The target was ThiS from Bacillota, a small sulfur carrier protein of thiamine biosynthesis. Its binding site combined a largely hydrophobic patch, neighbouring polar residues and the glycine-rich C-terminal tail.

Target sequence: MIVNGKEKKQETPISLTEFLTREGYDGQRVAVEKNGEIIPRAKHPDIQLSDIDTLEIVHFVGGG

The starting binder was an antibody Fv, numbered here sequentially along each chain: VH: QVQLVQSGAEVKKPGASVKVSCKASGYTFTDYFIHWVRQAPGQGLEWMGWIRTSNGETNYAQKVQGRVTMTADTSTSTAYMDLRSLRSDDTAVYYCARIQFGEPEAVWGQGTTVTVSS VL: DIVMTQTPLSLSVTPGQPASISCKSSQSLELIRGLYLLYWYLQKPGQPPQLLIYEASKRASGVPDRFSGSGSGTDFTLKISRVEAEDVGIYYCMQMLQTPNTFGQGTKVEIK

Predicted complex (target, then binder):
Amino acid sequence: MIVNGKEKKQETPISLTEFLTREGYDGQRVAVEKNGEIIPRAKHPDIQLSDIDTLEIVHFVGGG
Amino acid sequence: QVQLVQSGAEVKKPGASVKVSCKASGYTFTDYFIHWVRQAPGQGLEWMGWIRTSNGETNYAQKVQGRVTMTADTSTSTAYMDLRSLRSDDTAVYYCARIQFGEPEAVWGQGTTVTVSS
Amino acid sequence: DIVMTQTPLSLSVTPGQPASISCKSSQSLELIRGLYLLYWYLQKPGQPPQLLIYEASKRASGVPDRFSGSGSGTDFTLKISRVEAEDVGIYYCMQMLQTPNTFGQGTKVEIK
């Protein structure tokens, strides 16, 4: 799995919500792009991540 | 259905305060920020700030910093905007809105007219 | 603060004709490569704003396909391919990249 341009091995599937919590992100203050698509925050619990995924995760304060 | 319902119109004198309520329904209130935006008569939209409903964190526009307090009551799913030391140029329609990037929808309250006159 | 500048401020359009509104920001609105936090709203008379376009180019739910957004960096455009009577109102661009969130001045669209 690629996260912000760096390899991060993910051996088992994980939800986006669980991944963000595990990695210490504030899930309400981040924007997540998975494979070129912004994932709405309401959909984070429903998104499964695997080792083939590419994530861009940015912290921002402009809109919730 | 997602809905934001605001309190009724208010007429105030300069120096008074106003507290506008915004009742949310149809979604999990603590999952979203609430924004406050105002519009003076014949003027454009002016962002006032947001509140993070899950923990009470706020961010205010500098023009209203020190005069505004935004709060959220999670037990009633209601956001509040309290504007103090009112001036005539605070006369506006005040909106609450659920705005979030990545969402194909935005939800706005119906607006609350606040008139400040001597 | 990110300043949002709209042109024109007023537009009078014959029904069925195209319309184009420009929005320029004082700095780039890019959050992630190719993703711009630029939003277009229509405010019809007596109503709250309604979302037309999100993230510069994506149509909001229920918005007719005669509305399109384009642009990148600091320069953005809203186009209406064929203006209808129901499109009358004031159009605002808005940035959500940083606080304070800011709006353009608005563009009033009228039918002549």
């Amino acid at each position: 799995m690629i996260v912000n341009g760096k390899e991060k091995k993910q051996e088992t599937p994980i939800s986006l919500t669980e991944f963000l919590t595990r990695e210490g992100y504030d899930g309400q203050r981040v924007a997540v792009e998975k494979n070129g698509e912004i994932i709405p925050r309401a959909k984070h619990p429903d998104i499964q991540l695997s080792d083939i995924d590419t994530l861009e995760i940015v912290h921002f304060v402009g809109g919730g | 259905q997602v809905q934001l319902v605001q309190s009724g119109a208010e007429v105030k004198k300069p120096g008074a305060s106003v507290k506008v309520s915004c009742k949310a329904s149809g979604y999990t209130f603590t999952d979203y920020f609430i924004h406050w935006v105002r519009q003076a008569p014949g003027q454009g939209l002016e962002w006032m700030g947001w509140i993070r409903t899950s923990n009470g964190e706020t961010n205010y526009a500098q023009k209203v910093q020190g005069r505004v307090t935004m709060t959220a009551d999670t037990s009633t799913s209601t956001a509040y905007m309290d504007l103090r030391s009112l001036r005539s140029d605070d006369t506006a329609v005040y909106y609450c809105a659920r705005i979030q990037f990545g969402e194909p929808e935005a939800v706005w309250g119906q607006g609350t007219t606040v008139t400040v006159s001597s | 603060d990110i300043v949002m500048t709209q042109t024109p401020l007023s537009l009078s359009v014959t029904p069925g004709q195209p319309a184009s509104i420009s929005c320029k920001s004082s700095q780039s609105l890019e959050l992630i490569r190719g993703l711009y936090l630029l939003y277009w709203y229509l405010q019809k008379p007596g109503q709250p704003p309604q979302l037309l376009i999100y993230e510069a180019s994506k149509r909001a739910s229920g918005v007719p396909d005669r509305f399109s957004g384009s642009g990148s960096g600091t320069d953005f455009t809203l186009k209406i391919s064929r203006v209808e009577a129901e499109d009358v109102g004031i159009y605002y661009c808005m940035q959500m990249l940083q606080t304070p969130n800011t709006f353009g001045q608005g563009t009033k669209v009228e039918i002549k």

Initially, CDR-H3 and CDR-L1 covered the patch formed by target Ala31, Ile38, Val58 and Phe60. CDR-H2 faced target Gln28 and Arg29, and both chains contacted the tail, Gly62 to Gly64. All structures and outcomes below were computed, and remain plausible predictions that no experiment has verified.

In step 1, heavy-chain F33N and light-chain M96L together increased predicted affinity. Heavy-chain Phe33 had rested against target Arg29 and Gly64; the smaller, polar Asn33 left Arg29 and hydrogen-bonded to the Gly64 backbone. Light-chain Leu96 kept methionine's contact with target Gly63 and added a bond between their backbones, while heavy-chain His35 also bonded to Gly63. A closer hold on the tail may have outweighed the polar contacts lost at target Asp26 and Gln28. Both mutations entered the running best.

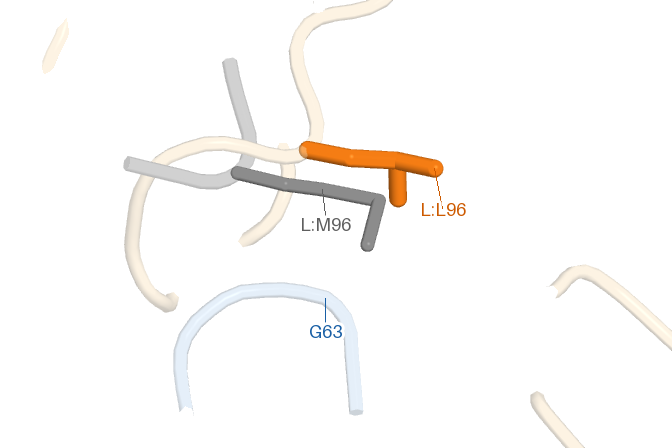
Light-chain M96L beside target Gly63, with the old side chain in gray, the new one in orange and the target in blue. These views use one predicted model apiece and draw its polar contacts as dashes; the text follows the consensus of the predictions, so the two can differ.

Step 2 paired heavy-chain Q100Y with light-chain L96Q and was predicted to impair binding. Heavy-chain Tyr100 reached target Pro40 and Arg41 but gave up glutamine's hydrogen bond to the Gly64 backbone. Light-chain Gln96 lost the backbone bond to target Gly63, and heavy-chain Asn33 lost its bond to Gly64. The added contacts apparently could not compensate for a looser tail, and neither mutation was kept.

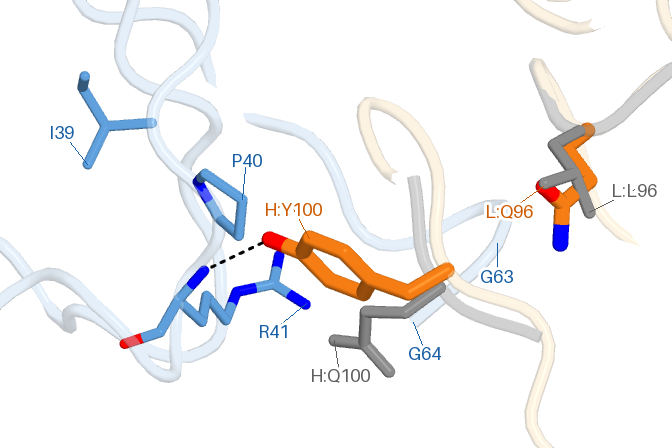
Heavy-chain Q100Y and light-chain L96Q with target Pro40, Arg41, Gly63 and Gly64.

Heavy-chain D31R and E103D, in step 3, left predicted affinity essentially unchanged. Where heavy-chain Asp31 had simply touched target Ala42, arginine also bonded to its backbone, reached Pro45 and formed a salt bridge with Asp46. The shorter heavy-chain Asp103 largely withdrew from target Pro40. These changes may have cancelled, or the peripheral salt bridge may have been worth little. The running best stood.

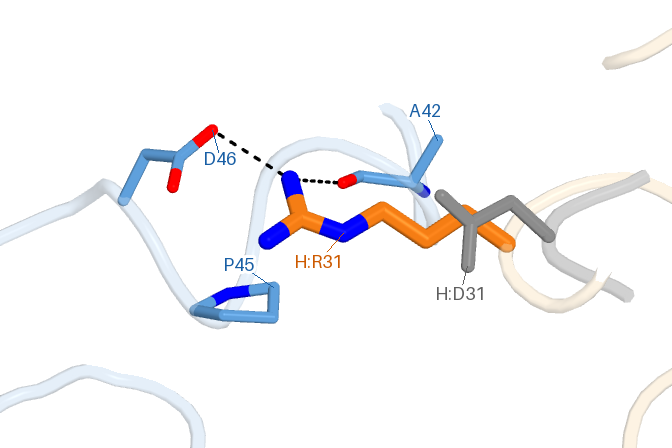
Heavy-chain D31R with target Ala42, Pro45 and Asp46.

Step 4 introduced heavy-chain D31E and E103G, and predicted affinity decreased sharply. The original residues had touched target Ala42 and Pro40, respectively, but the variant could not be placed reliably on the target. Glycine may have made CDR-H3 too flexible, although no contacts were available to support this. Both mutations were discarded.

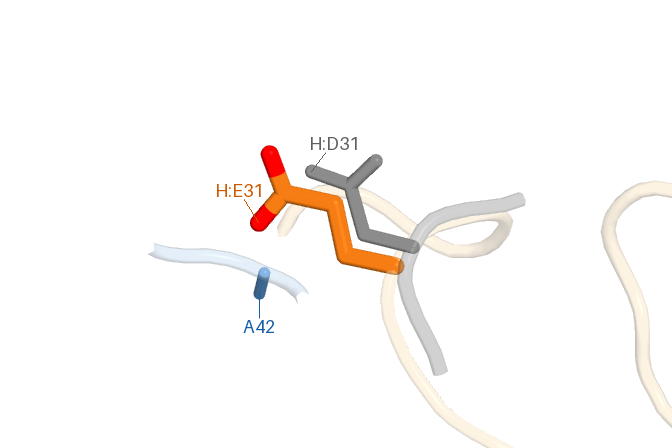
Heavy-chain D31E beside target Ala42.

With heavy-chain R52S and light-chain L31D, the step 5 variant was expected to be a much weaker binder. Heavy-chain Arg52 had hydrogen-bonded to the side chain and backbone of target Gln28, and light-chain Leu31 had lain against target Val58 and Phe60. No dependable binding geometry emerged. Serine was plausibly too short to replace arginine, and aspartate costly to bury against nonpolar residues. Neither was retained.

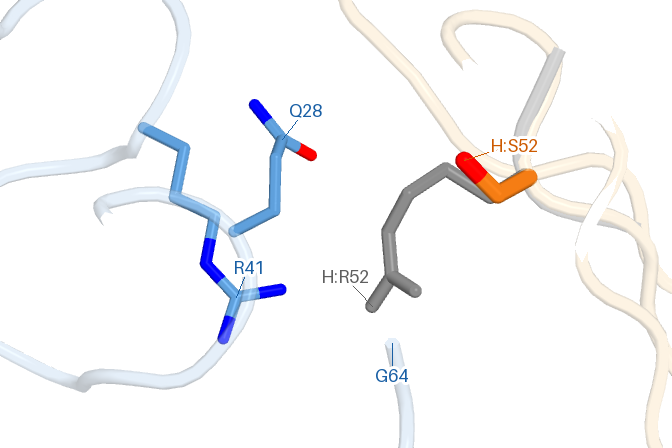
Heavy-chain R52S, superimposed on the earlier design's pose, with target Gln28, Arg41 and Gly64.

In step 6, heavy-chain G102A and light-chain L96Y decreased predicted affinity. Heavy-chain Ala102 met target Ile38 and Pro40, which glycine had only grazed, and light-chain Tyr96 added contact with target Phe60 and a further bond to Gly63. However, heavy-chain Asn33 and light-chain Asn101 lost their hydrogen bonds to the tail, suggesting that the added bulk disturbed its seating. The pair was dropped.

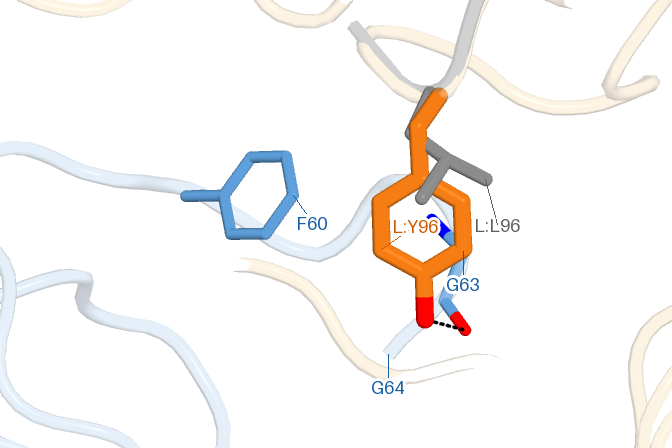
Light-chain L96Y with target Phe60, Gly63 and Gly64.

Step 7, heavy-chain W50L alone, was predicted to make little difference to binding. The CDR-H2 tryptophan had bonded to the backbone of target Gly62 and touched Gly64, whereas leucine lay against Gly63. Heavy-chain Asn33 shifted its bond to target Gly63, and heavy-chain Arg52 exchanged the backbone of target Gln28 for those of Val61 and Gly62. The rearranged network seemed comparable, and the running best kept tryptophan.

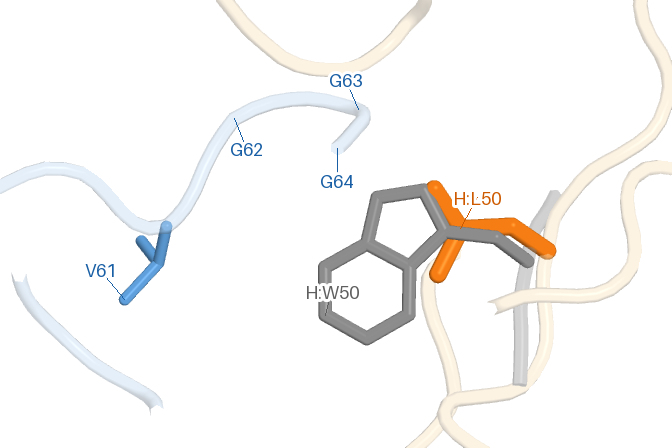
Heavy-chain W50L with target Val61 to Gly64.

Heavy-chain R52H and S54K, in step 8, were predicted to impair binding severely. Heavy-chain Arg52 had engaged target Gln28, while Ser54 had scarcely reached it. The variant's placement was too uncertain to interpret. Histidine, like serine earlier, may have lacked arginine's reach, but a penalty from the new lysine could not be excluded. The running best was unchanged.

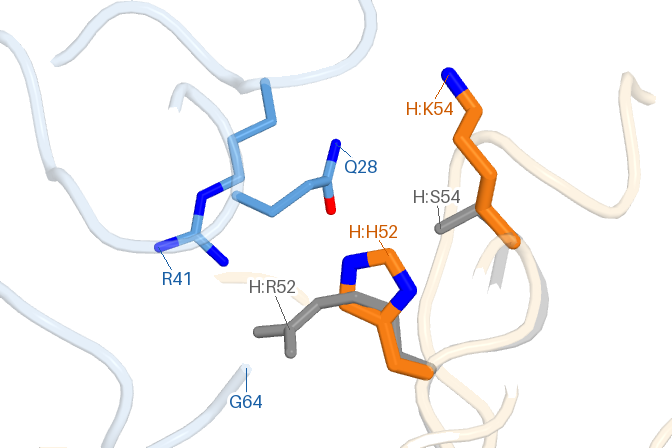
Heavy-chain R52H and S54K, superimposed on the earlier design's pose, with target Gln28, Arg41 and Gly64.

Step 9 made the single mutation heavy-chain F101L, which was predicted to improve binding. This CDR-H3 leucine preserved phenylalanine's contacts with target Ala31, Ile38 and Phe60, left Arg41, and formed a main-chain hydrogen bond with Gly64. Heavy-chain Asn33 and Trp50 released target Gly64, with Trp50 now touching Val61. The smaller side chain probably covered the patch while letting the two backbones approach. This variant became the running best.

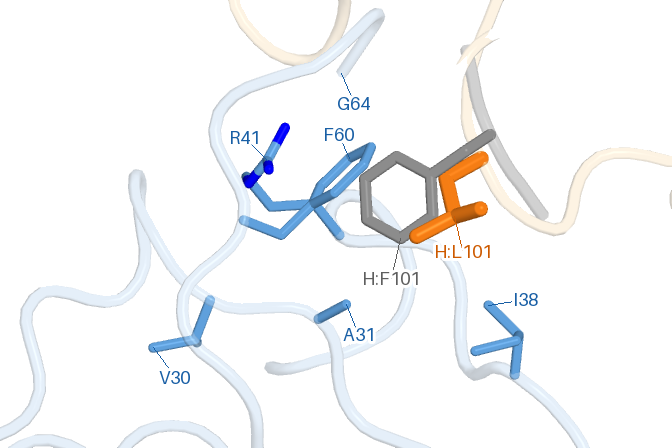
Heavy-chain F101L with target Ala31, Ile38, Arg41, Phe60 and Gly64.

In step 10, light-chain L31I and N101L increased predicted affinity. Light-chain Ile31 stayed on target Phe60 but exchanged Val58 for Ala31. Light-chain Leu101 settled against target Gly63, which asparagine had by then only brushed, and light-chain Leu35 gained contact with target Glu33. Closer nonpolar packing around the patch or the tail could explain the gain. Both mutations were carried forward.

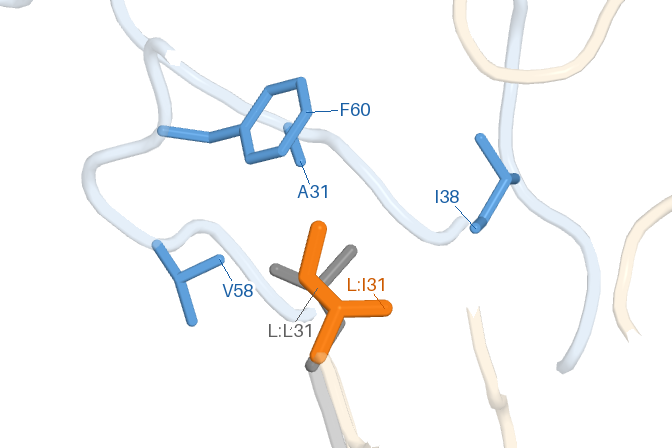
Light-chain L31I with target Ala31, Ile38, Val58 and Phe60.

Step 11 combined heavy-chain Q100H with light-chain I31Y, giving a large decrease in predicted affinity. Heavy-chain Gln100 had made only marginal contact, whereas light-chain Ile31 had sat directly on target Ala31 and Phe60. A tyrosine ring may have overfilled that space, but without a trustworthy model of the complex the cause remained open. Neither mutation was adopted.

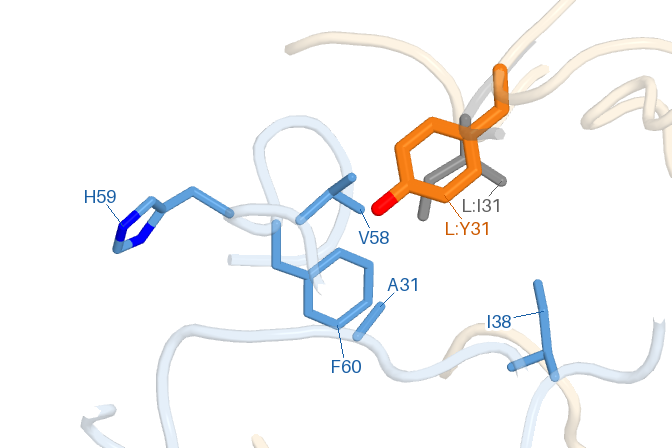
Light-chain I31Y with target Ala31, Ile38, Val58 and Phe60.

The step 12 variant, carrying heavy-chain F29S and light-chain I31L, was expected to bind about as well as the running best. Heavy-chain position 29 had no consistent target contact in either form. Light-chain Leu31 returned from target Ala31 to Val58 and kept Phe60. The two isomers thus appeared interchangeable, hinting that light-chain N101L mattered more in step 10, although F29S prevented a clean comparison. The variant was not kept.

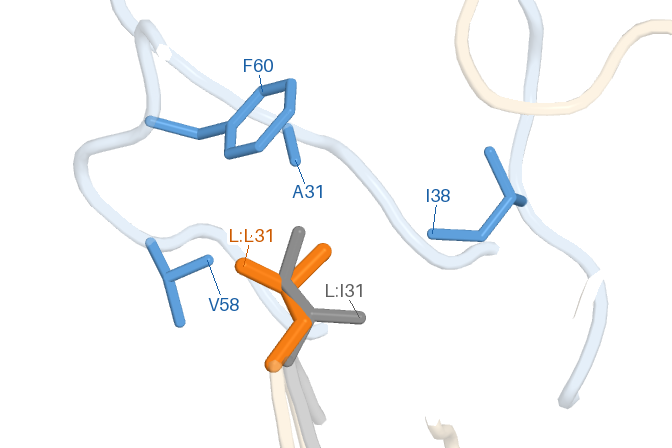
Light-chain I31L with target Ala31, Ile38, Val58 and Phe60.

In step 13, light-chain I32W and Q98Y were predicted to impair binding substantially. Light-chain Ile32 had contacted target Glu33, Glu56 and Val58, and tryptophan spread further onto Ala31, Val32 and Ile38. Light-chain position 98 remained peripheral. Meanwhile, light-chain Ile31 lost target Ala31, heavy-chain Leu101 lost its bond to Gly64, and heavy-chain Arg52 lost a bond to Gln28. The large ring may have displaced its neighbours, and the pair was rejected.

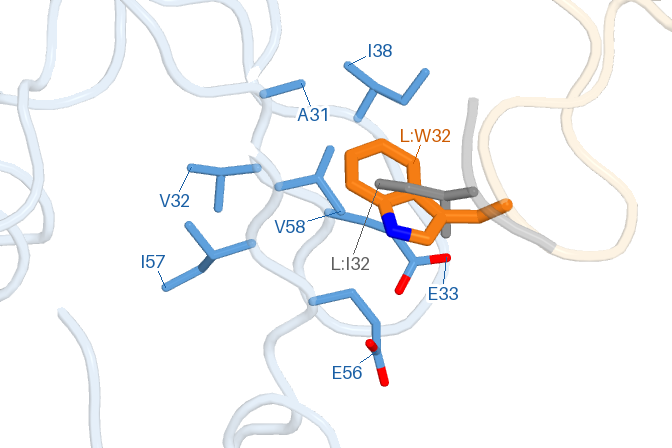
Light-chain I32W with target Ala31, Val32, Glu33, Ile38, Glu56 and Val58.

Step 14 tested light-chain I32N alone, and predicted affinity decreased markedly. Asparagine hydrogen-bonded to target Glu33 but surrendered isoleucine's packing against Glu33, Glu56 and Val58, while light-chain Ile31 again left target Ala31. Despite its acidic surroundings, this position seemed to need a compact hydrophobic group, perhaps covering the valine and the glutamates' carbon stems. Isoleucine was retained.

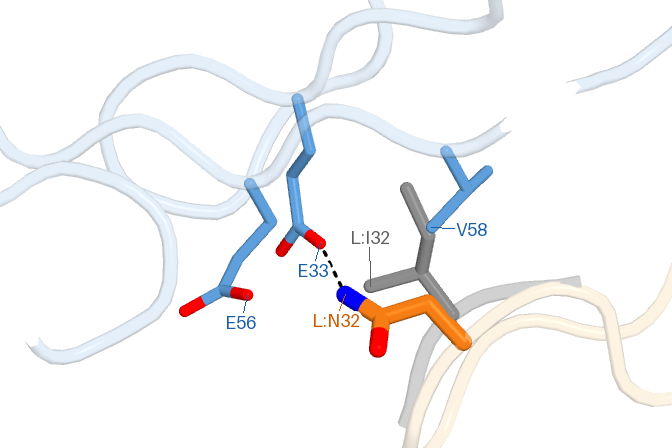
Light-chain I32N with target Glu33, Glu56 and Val58.

The reversion heavy-chain L101F, in step 15, was expected to give a far weaker binder. Phenylalanine still covered target Ala31, Ile38 and Phe60 and also touched Arg41 and Gly64. Yet the main-chain bond to Gly64 disappeared, as did the contact between light-chain Thr99 and target Gly62. Together with step 9, this suggested that the ring interfered with placement of the tail. Leucine stayed.

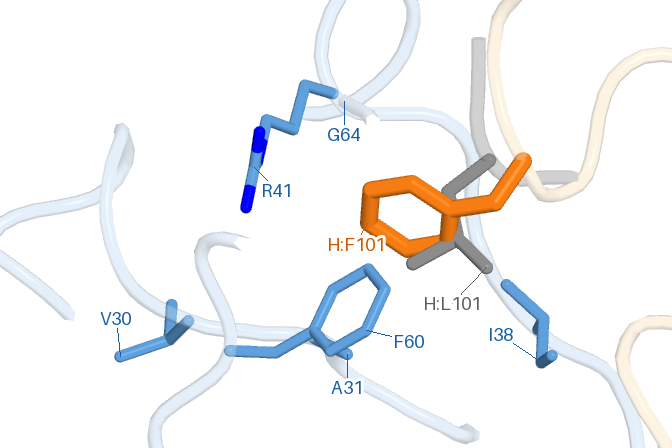
Heavy-chain L101F with target Ala31, Ile38, Arg41, Phe60 and Gly64.

Heavy-chain E57Q and light-chain L96S decreased predicted affinity in step 16. Neutralizing heavy-chain Glu57 removed its salt bridge with target Arg29. Light-chain Ser96 preserved the backbone bond to target Gly63 but no longer packed against it. Either the missing charge pair or the reduced nonpolar cover could have been responsible, and both mutations were set aside.

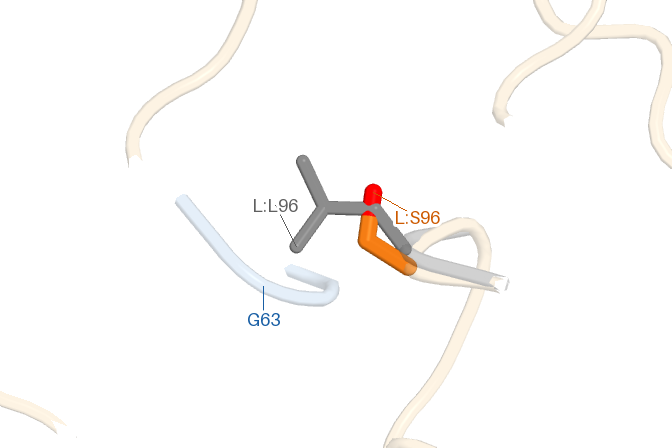
Light-chain L96S beside target Gly63.

In step 17, light-chain I31M was predicted to impair binding greatly. Methionine kept the contacts with target Ala31 and Phe60 and added Ile38, which light-chain Glu55 now also touched. These contacts did not explain the result, although ordering a flexible, unbranched side chain may have carried a cost. The running best kept isoleucine.

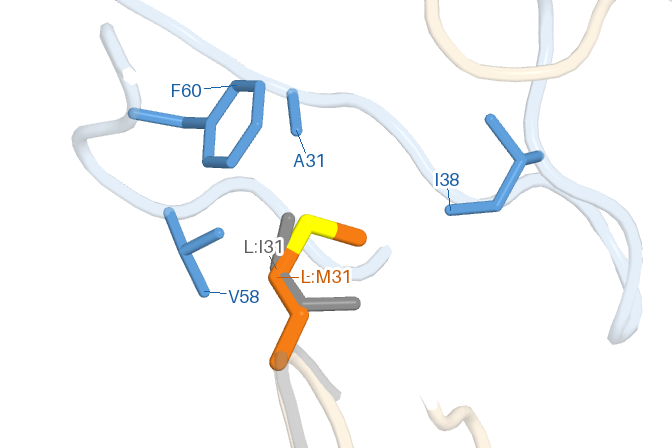
Light-chain I31M with target Ala31, Ile38, Val58 and Phe60.

Step 18 brought together heavy-chain E57Y and light-chain E55I, and predicted affinity decreased steeply. Heavy-chain Glu57 had paired with target Arg29, whereas light-chain Glu55 had only skirted target Ile38. The variant had no well-defined binding mode. Tyrosine could not have maintained the salt bridge, which offered a possible explanation, but the two mutations were not separated. Neither was carried forward.

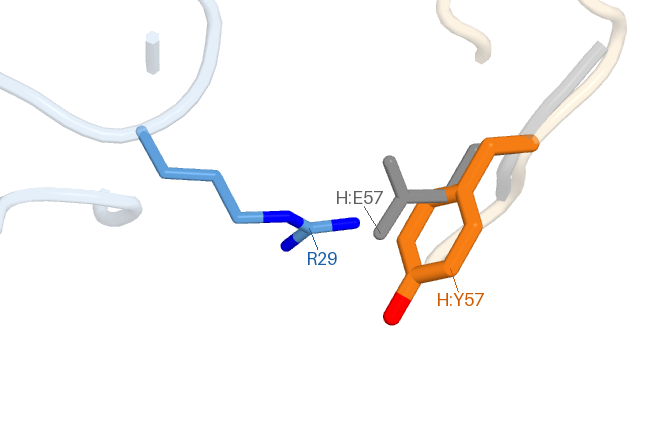
Heavy-chain E57Y, superimposed on the earlier design's pose, with target Arg29.

The overall best was the design from step 10, which was expected to be a much stronger binder than the starting Fv. It carried heavy-chain F33N and F101L together with light-chain L31I, M96L and N101L, and its interface was modelled with confidence.

Final sequence: VH: QVQLVQSGAEVKKPGASVKVSCKASGYTFTDYNIHWVRQAPGQGLEWMGWIRTSNGETNYAQKVQGRVTMTADTSTSTAYMDLRSLRSDDTAVYYCARIQLGEPEAVWGQGTTVTVSS VL: DIVMTQTPLSLSVTPGQPASISCKSSQSLEIIRGLYLLYWYLQKPGQPPQLLIYEASKRASGVPDRFSGSGSGTDFTLKISRVEAEDVGIYYCMQLLQTPLTFGQGTKVEIK

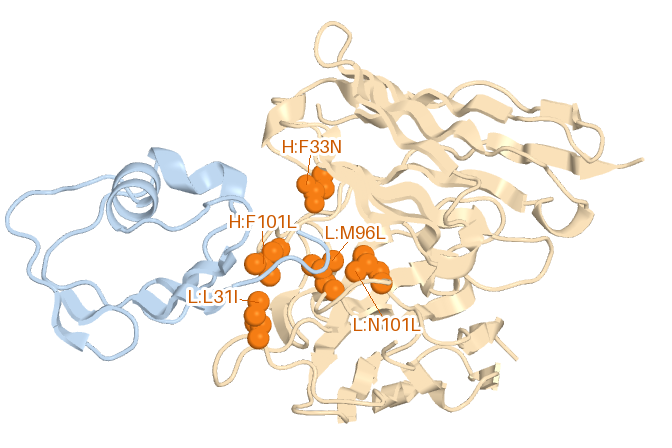
The whole final complex, with the target in pale blue, the binder in pale orange and side chains that differ from the start as orange spheres.

Overall, the predictions favored a binder that held the ThiS tail by its backbone, as suits glycines with no side chains to recognize. Heavy-chain His35 and Trp50 supplied hydrogen bonds, as did the main chains of heavy-chain Leu101 and light-chain Leu96, while light-chain Thr99 and Leu101 packed alongside. The clearest preference was for leucine over phenylalanine at heavy-chain 101. Asparagine at heavy-chain 33 and leucine at light-chain 96 and 101 were also favored, though only within paired mutations.

On the hydrophobic patch, the predictions favored medium-sized, branched aliphatic residues: isoleucine or leucine at light-chain 31 and isoleucine at light-chain 32. Methionine at the former and asparagine at the latter were each disfavored alone, as were pairs that placed an aromatic ring or a charge there. At the polar edge, they favored keeping heavy-chain Arg52 for target Gln28 and heavy-chain Glu57 for target Arg29, and avoiding glycine at heavy-chain 103, again on evidence from pairs. Enlarging side chains to add contacts was generally not rewarded, particularly when hydrogen bonds to the tail were lost in exchange.